An arginine projects from a helix of the target, a bacterial RelE-family toxin from a toxin-antitoxin system, in the middle of a site that mixes charged side chains with exposed isoleucines. The binder designed against this site is a helical minibinder of 67 residues.

Target sequence: MSFEVKTTPHFEREAKILAKRYKSFKADMKDFIESLEKNPMQGDELSPGIRKIRLAIVSKGKGKSGGARVITYTICASESEGRVYLVDVYDKSDFSTVSVSILKKIISEQGIL

Starting binder sequence: DEAARFQAQIRFLLTHPKLPGLERRVLRNLLRDVKAAAGSGSQEAKEIMAHARRFLRSFFYVYIEDQ

Predicted complex (target, then binder):
């Protein structure tokens, strides 16, 4: 699998909030991105190409329990090559989930098209 | 009224002189959506309002508060 991981403006704004809240978050995200490059098909597919993936936040005090959720959008060039966009990230303590219609709206606004 | 408050916040952010063009477009889209959702009880309107609340929190944090 050869997938390039890219960020989006929406993701970056939300990630800054979590990075301020949790001192481990930048390192946690780096590890997550490395995992995603190897396996972009993680987590739950909410709609074709849109996935929700658990991210452990080490400094939250429960490194094994889910701390955050990351929403990704995957564009395949082939079965083994493509791009994974980081669209959204949120602390599960703050929100339950975001609807697919809102996620599609966010994706449409990120300049990916 | 929450919809009125969100509209005022968006209009304030749109006066910010250094917003990237993409972010200005996103704010204009949000203003339109919040106006259309105002006074509606539909599930779509509720989702738009929840999205706006979250979006404005992070946008204010990044562009206004975290300087």
């Amino acid at each position: 699998m050869s997938f390039e991981v890219k960020t989006t403006p929406h993701f970056e704004r939300e990630a800054k909030i979590l990075a301020k809240r949790y001192k481990s978050f930048k390192a946690d995200m780096k590890d997550f991105i490395e995992s995603l490059e190897k396996n972009p098909m993680q987590g739950d597919e909410l709609s074709p190409g849109i996935r929700k993936i658990r991210l452990a936040i080490v400094s939250k005090g429960k490194g094994k329990s889910g701390g955050a959720r990351v929403i990704t959008y995957t564009i395949c060039a082939s079965e083994s090559e493509g791009r994974v966009y980081l669209v959204d990230v949120y602390d599960k303590s703050d929100f339950s989930t975001v609807s697919v219609s809102i996620l599609k709206k966010i994706i449409s606004e990120q300049g990916i098209l | 009224d929450e919809a009125a408050r969100f509209q005022a916040q968006i209009r304030f952010l749109l006066t910010h002189p250094k917003l990237p063009g993409l972010e200005r477009r996103v704010l204009r889209n949000l203003l339109r959506d919040v106006k259309a959702a105002a006074g509606s009880g539909s599930q779509e309107a509720k989702e738009i309002m929840a999205h706006a609340r979250r979006f404005l929190r992070s946008f204010f944090y990044v562009y206004i508060e975290d300087q």

All structures and binding outcomes described here are computed predictions, and none has been measured.

The arginine is target Arg13, and the binder covers the surface around it with its second and third helices. Each mutant makes one replacement in the parent sequence, meaning the best design found up to that point.

## Mutant 1: Arg54Phe

With Arg54Phe, predicted binding to the target drops sharply. In the parent, Arg54 of helix 3 forms salt bridges with target Glu14 and Asp88, hydrogen-bonds to the backbone of Val89 and lies against Phe95. A phenyl ring offers neither charge nor hydrogen-bond donors, which probably explains why the mutant cannot be placed reliably on the target. Arg54 stays.

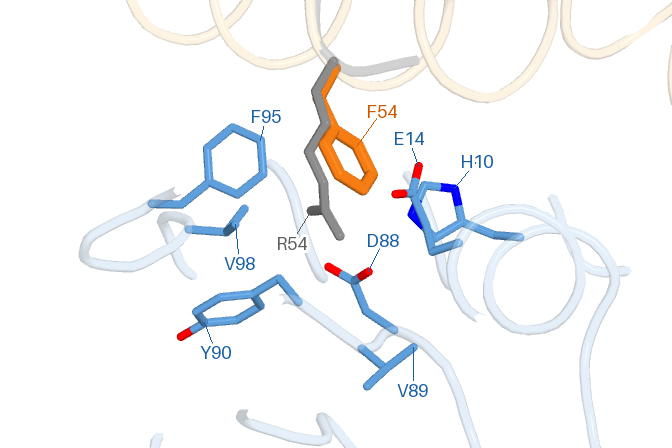
Arg54Phe laid onto the parent's pose, with the old side chain in gray, the new one in orange, and target residues including Glu14, Asp88, Val89 and Phe95 in blue. Dashes in these pictures mark polar contacts in a single prediction; the text goes by what most predictions agree on, which may be fewer bonds.

## Mutant 2: Tyr61Phe

The Tyr61Phe mutant, assessed against the target, shows a gain in predicted affinity. Either ring at this helix 3 position rests against target Lys16, Ile17 and Lys20, where the isoleucine and the hydrocarbon stems of the lysines offer a nonpolar surface. Elsewhere, binder Glu47 loses a hydrogen bond to target Ser101, so the contacts do not explain the gain. Phe61 enters the parent sequence.

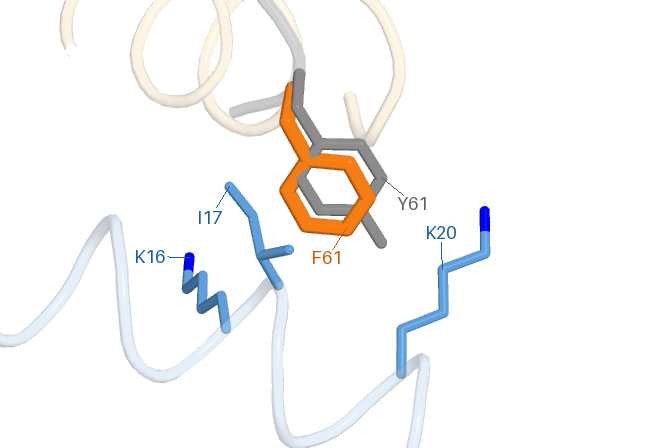
Tyr61Phe beside target Lys16, Ile17 and Lys20.

## Mutant 3: Val26Thr

Val26Thr is predicted to favor complex formation. Val26 of helix 2 presses against target Glu109, whereas threonine only grazes it, and binder Leu22 gains a contact with target Gly111. Threonine has nearly the shape of valine, with a hydroxyl in place of one methyl group, and this more polar side chain may be a better neighbor for a carboxylate. Thr26 is carried forward with Phe61.

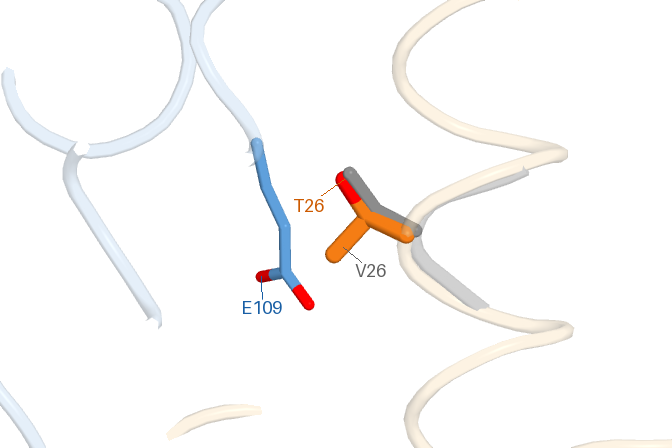
Val26Thr beside target Glu109.

## Mutant 4: His51Tyr

Relative to the parent sequence, His51Tyr makes the modelled interaction neither stronger nor weaker. Histidine and tyrosine both reach from helix 3 to target Ile102 and Ile106, suggesting that either ring covers this hydrophobic patch adequately. Binder Arg57 also comes into contact with target Ile17, and binder Val62 with target Lys16, without evident benefit. The parent keeps His51.

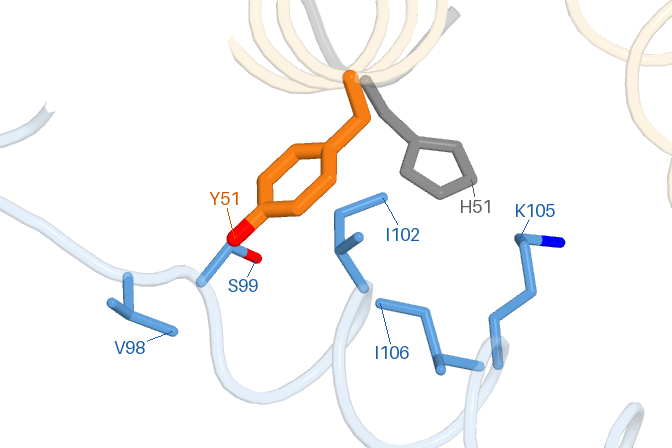
His51Tyr with target residues including Ile102, Lys105 and Ile106.

## Mutant 5: Ile48Leu

Examined computationally, Ile48Leu looks like an even trade. Both isomers, on helix 3, merely brush target Ile102 and Lys105, so their branching probably matters little. Binder Leu22 and Thr26 gain contacts with target Gln110 and Glu109, respectively. In exchange, binder Asn29 loses its hydrogen bond to target Glu109, and binder Phe55 leaves target His10 and Ile106. Ile48 is retained.

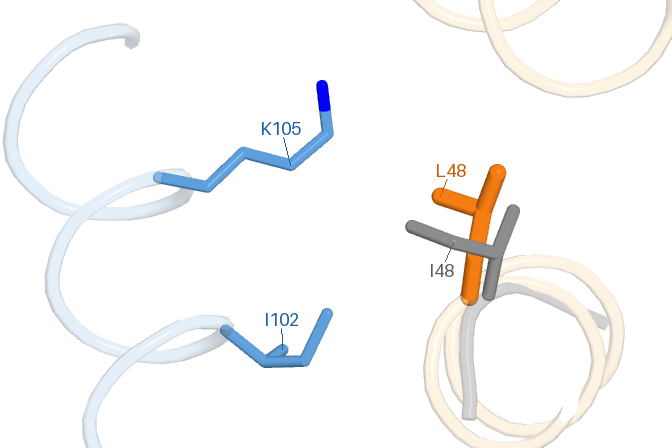
Ile48Leu near target Ile102 and Lys105.

## Mutant 6: Thr26Ile

Thr26Ile appears to hurt predicted binding. Isoleucine sits firmly against target Glu109, which threonine hardly reaches, and binder Glu47 gains a hydrogen bond to target Ser101 and a contact with Ile102. However, binder Asn29 loses its hydrogen bond to Glu109, and binder Leu22 parts from target Gly111.

Valine and isoleucine both make closer contact than threonine, yet both fare worse. A reasonable inference is that hydrocarbon crowds the carboxylate without replacing its polar partners. Thr26 stays.

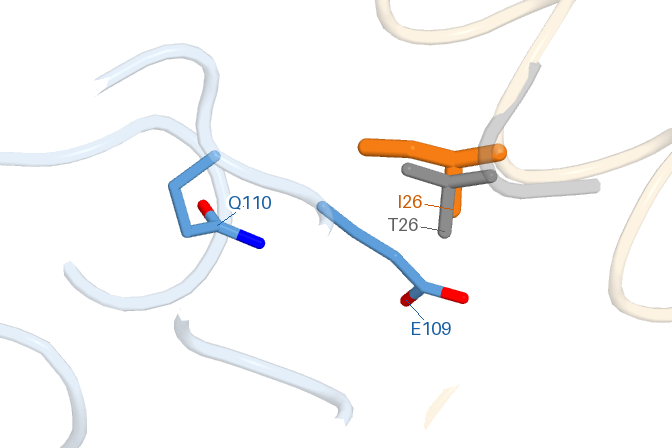
Thr26Ile beside target Glu109 and Gln110.

## Mutant 7: Ser58Gln

Given Ser58Gln, computed binding falls steeply. In the parent, Ser58 of helix 3 tucks against target Arg13 and hydrogen-bonds to it, while the mutant yields no dependable bound arrangement. Glutamine can also form hydrogen bonds, so the likelier problem is its length, at a point where the two helices approach closely. The replacement is dropped.

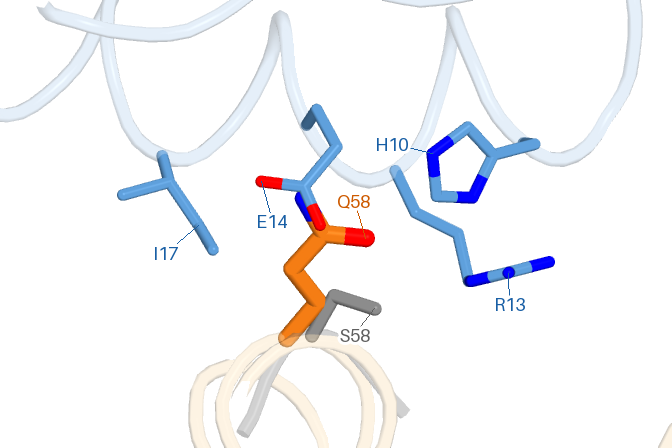
Ser58Gln laid onto the parent's pose, with target His10, Arg13, Glu14 and Ile17.

## Mutant 8: Glu23Gln

The Glu23Gln mutant shows a large loss in predicted affinity. Glu23 of helix 2 lies against target Arg13 and forms a salt bridge with it, but glutamine keeps no consistent contact with the target. Binder Ser58 also loses its hydrogen bond to Arg13. Binder Phe55 shifts from target His10 and Ile106 to Arg13, and binder Leu22 picks up target Gln110.

Because the amide is almost the same size as the carboxylate, the comparison points to the negative charge as the property that matters. Glu23 remains.

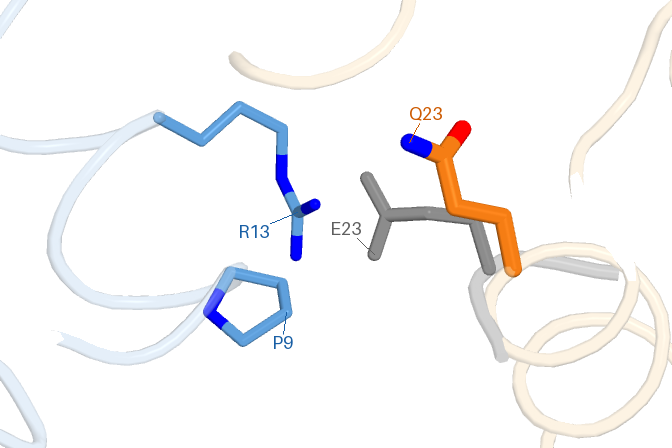
Glu23Gln near target Pro9 and Arg13.

## Mutant 9: Phe61Glu

Phe61Glu is expected to strongly disfavor complex formation. The parent's ring spans target Lys16, Ile17 and Lys20. Glutamate still touches Ile17 and makes a salt bridge with Lys20, but it loses Lys16. Although lysines might seem to invite an acidic partner, an exposed salt bridge competes with water and probably cannot repay the loss of a broad nonpolar contact. The parent keeps Phe61.

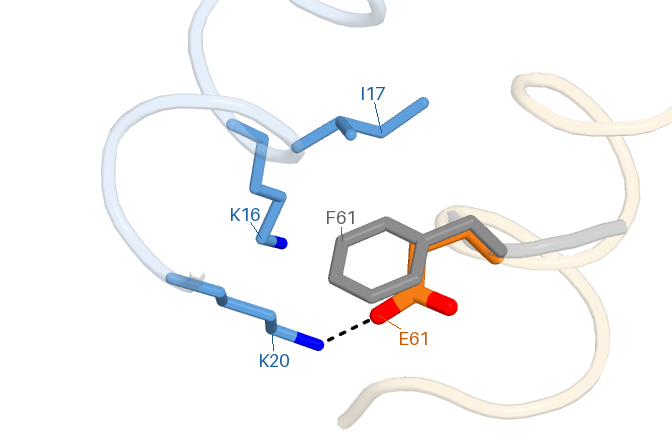
Phe61Glu beside target Lys16, Ile17 and Lys20.

## Mutant 10: Phe59Ile

Compared with the parent sequence, Phe59Ile leaves the predicted interaction about as strong as before. Isoleucine, like phenylalanine, leans from helix 3 against target Arg13, so this contact apparently does not require an aromatic ring.

Nearby changes seem to balance. Binder Thr26, Glu47 and Phe55 gain contacts with target Glu109, Ile102 and Arg13, respectively, while Phe55 leaves target His10 and Ile106 and binder Asn29 loses its hydrogen bond to Glu109. Phe59 is retained.

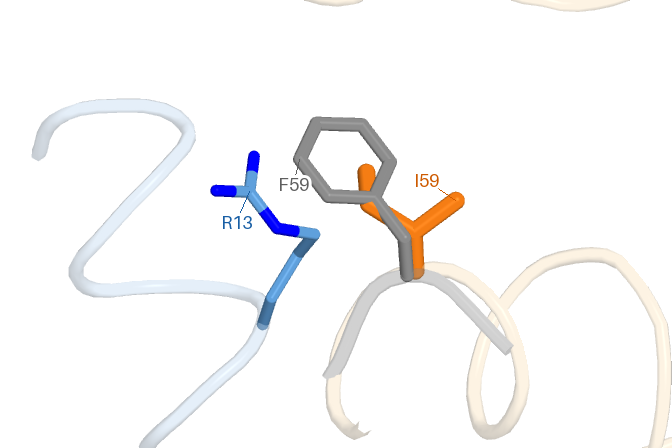
Phe59Ile beside target Arg13.

## Mutant 11: Phe59Gln

In the computed comparison, Phe59Gln looks like a severe downgrade. The parent's ring lies against target Arg13, but the mutant's placement is too uncertain for its contacts to be read. Since isoleucine is tolerated and glutamine is not, the position probably needs a hydrophobic side chain to flank the arginine. The parent is unchanged.

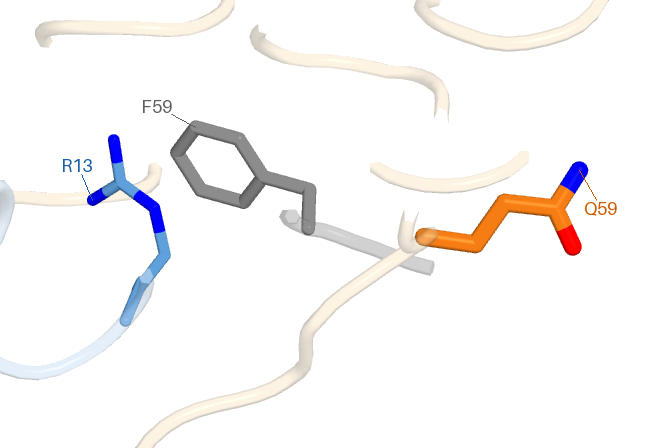
Phe59Gln laid onto the parent's pose, with target Arg13.

## Mutant 12: Arg54Val

Arg54Val appears to damage predicted binding badly. Valine preserves the contact with target Phe95 but gives up the salt bridges to Glu14 and Asp88 and the hydrogen bond to the Val89 backbone. Elsewhere, binder Glu47 switches its hydrogen bond from target Ser99 to Ser101, binder His51 meets target Lys105, and binder Asn29 loses its bond to target Glu109.

An aromatic and an aliphatic replacement have now both fared poorly, which suggests that nonpolar contact cannot substitute for the polar network of the guanidinium group. Arg54 again stays.

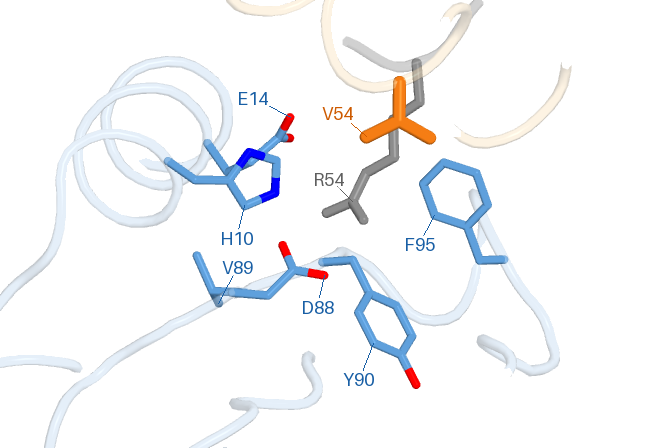
Arg54Val with target residues including Glu14, Asp88, Val89 and Phe95.

## Mutant 13: Phe55Ser

With Phe55Ser, predicted binding rises. Phe55 of helix 3 rests against target His10 and Ile106, whereas serine only skims His10 and Arg13. Meanwhile, binder Glu23 gains a contact with target Pro9, and binder Val62 with target Lys16. Removing the bulky ring may let the neighboring side chains settle more favorably, although the contacts alone do not establish this. Ser55 joins Thr26 and Phe61 in the parent sequence.

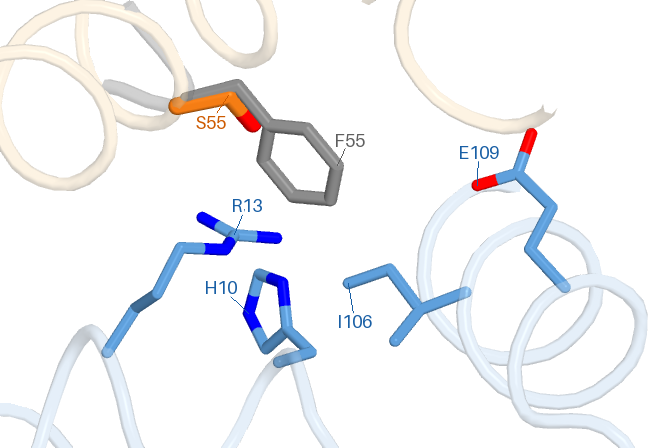
Phe55Ser among target His10, Arg13, Ile106 and Glu109.

## Mutant 14: Phe61Tyr

The Phe61Tyr mutant, which restores the starting residue, shows essentially no change in predicted affinity. Both rings again cover target Lys16, Ile17 and Lys20. The earlier advantage of phenylalanine does not reappear now that Thr26 and Ser55 are present. The contacts offer no reason, and the preference may depend on the rest of the sequence. Phe61 is kept.

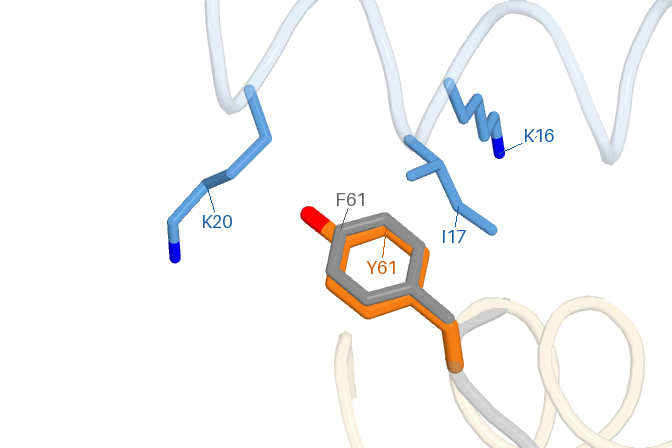
Phe61Tyr beside target Lys16, Ile17 and Lys20.

## Mutant 15: Asp33Gly

Asp33Gly is predicted to weigh heavily against complex formation. Asp33 of helix 2 forms a salt bridge with target Lys105, and the glycine mutant has no well-defined position on the target. Glycine removes the charge, and its flexible backbone also tends to destabilize helices. Either effect could be responsible, and this mutant cannot separate them. Asp33 remains.

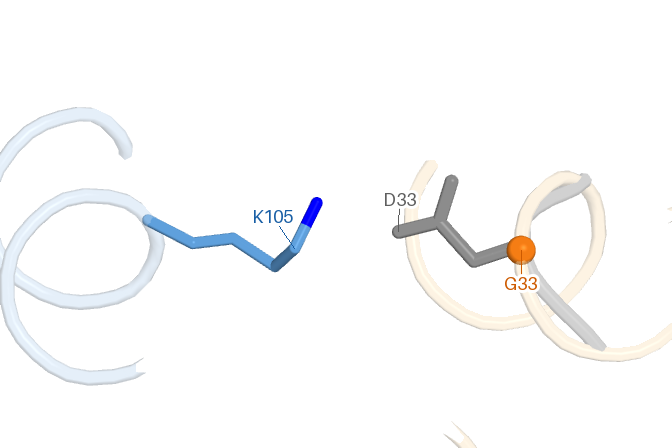
Asp33Gly laid onto the parent's pose, with target Lys105.

## Mutant 16: Glu23Lys

Relative to the parent sequence, Glu23Lys makes the modelled interaction much weaker. Glu23 touches target Pro9 and forms a salt bridge with Arg13, whereas lysine makes only a glancing contact with Pro9. Binder Leu22 also loses target Gly111. Repulsion from Arg13 may contribute, but neutral glutamine also fares very poorly here, so the missing salt bridge is the simplest shared explanation. Glu23 is retained.

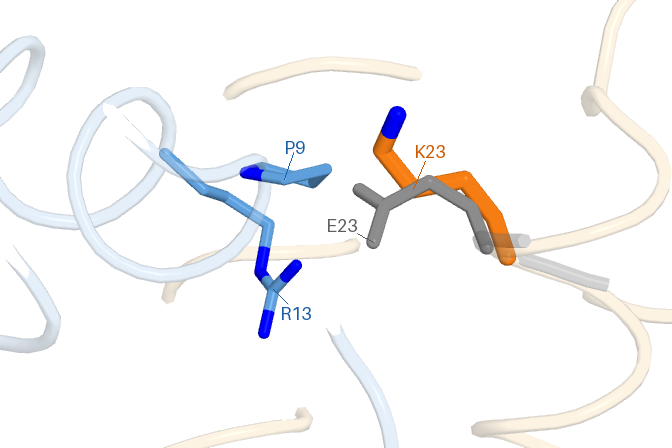
Glu23Lys near target Pro9 and Arg13.

## The resulting design

The best design is mutant 13, which combines Val26Thr, Phe55Ser and Tyr61Phe. It is predicted to bind far better than the starting design, and its interface is modelled with confidence.

Final binder sequence: DEAARFQAQIRFLLTHPKLPGLERRTLRNLLRDVKAAAGSGSQEAKEIMAHARRSLRSFFFVYIEDQ

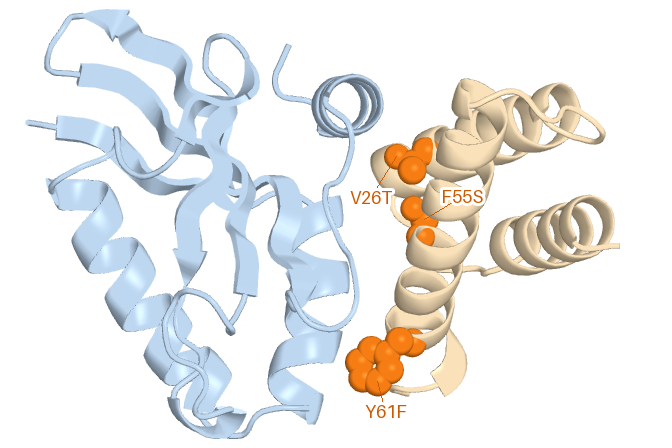
The whole final complex, with the target in pale blue, the binder in pale orange, and the replaced side chains Thr26, Ser55 and Phe61 as orange spheres.

## What the target asks of a binder

The predictions favor a binder anchored by complementary charges: arginine at position 54 for target Glu14, Asp88 and the Val89 backbone, glutamate at 23 for target Arg13, and aspartate at 33 for target Lys105. Around Arg13, they also favor a small hydrogen-bonding residue, serine, at binder position 58 and a hydrophobic one, phenylalanine or isoleucine, at 59.

Rings suit the nonpolar patches. Phenylalanine or tyrosine at binder position 61 covers target Lys16, Ile17 and Lys20, while histidine or tyrosine at 51 covers target Ile102 and Ile106. At binder positions 26 and 55, the predictions prefer small polar residues, threonine and serine respectively, to the hydrophobic alternatives tried.

They argue against removing or reversing the anchoring charges, lengthening position 58, making 59 polar, or exchanging the ring at 61 for an acid, even one that gains a salt bridge.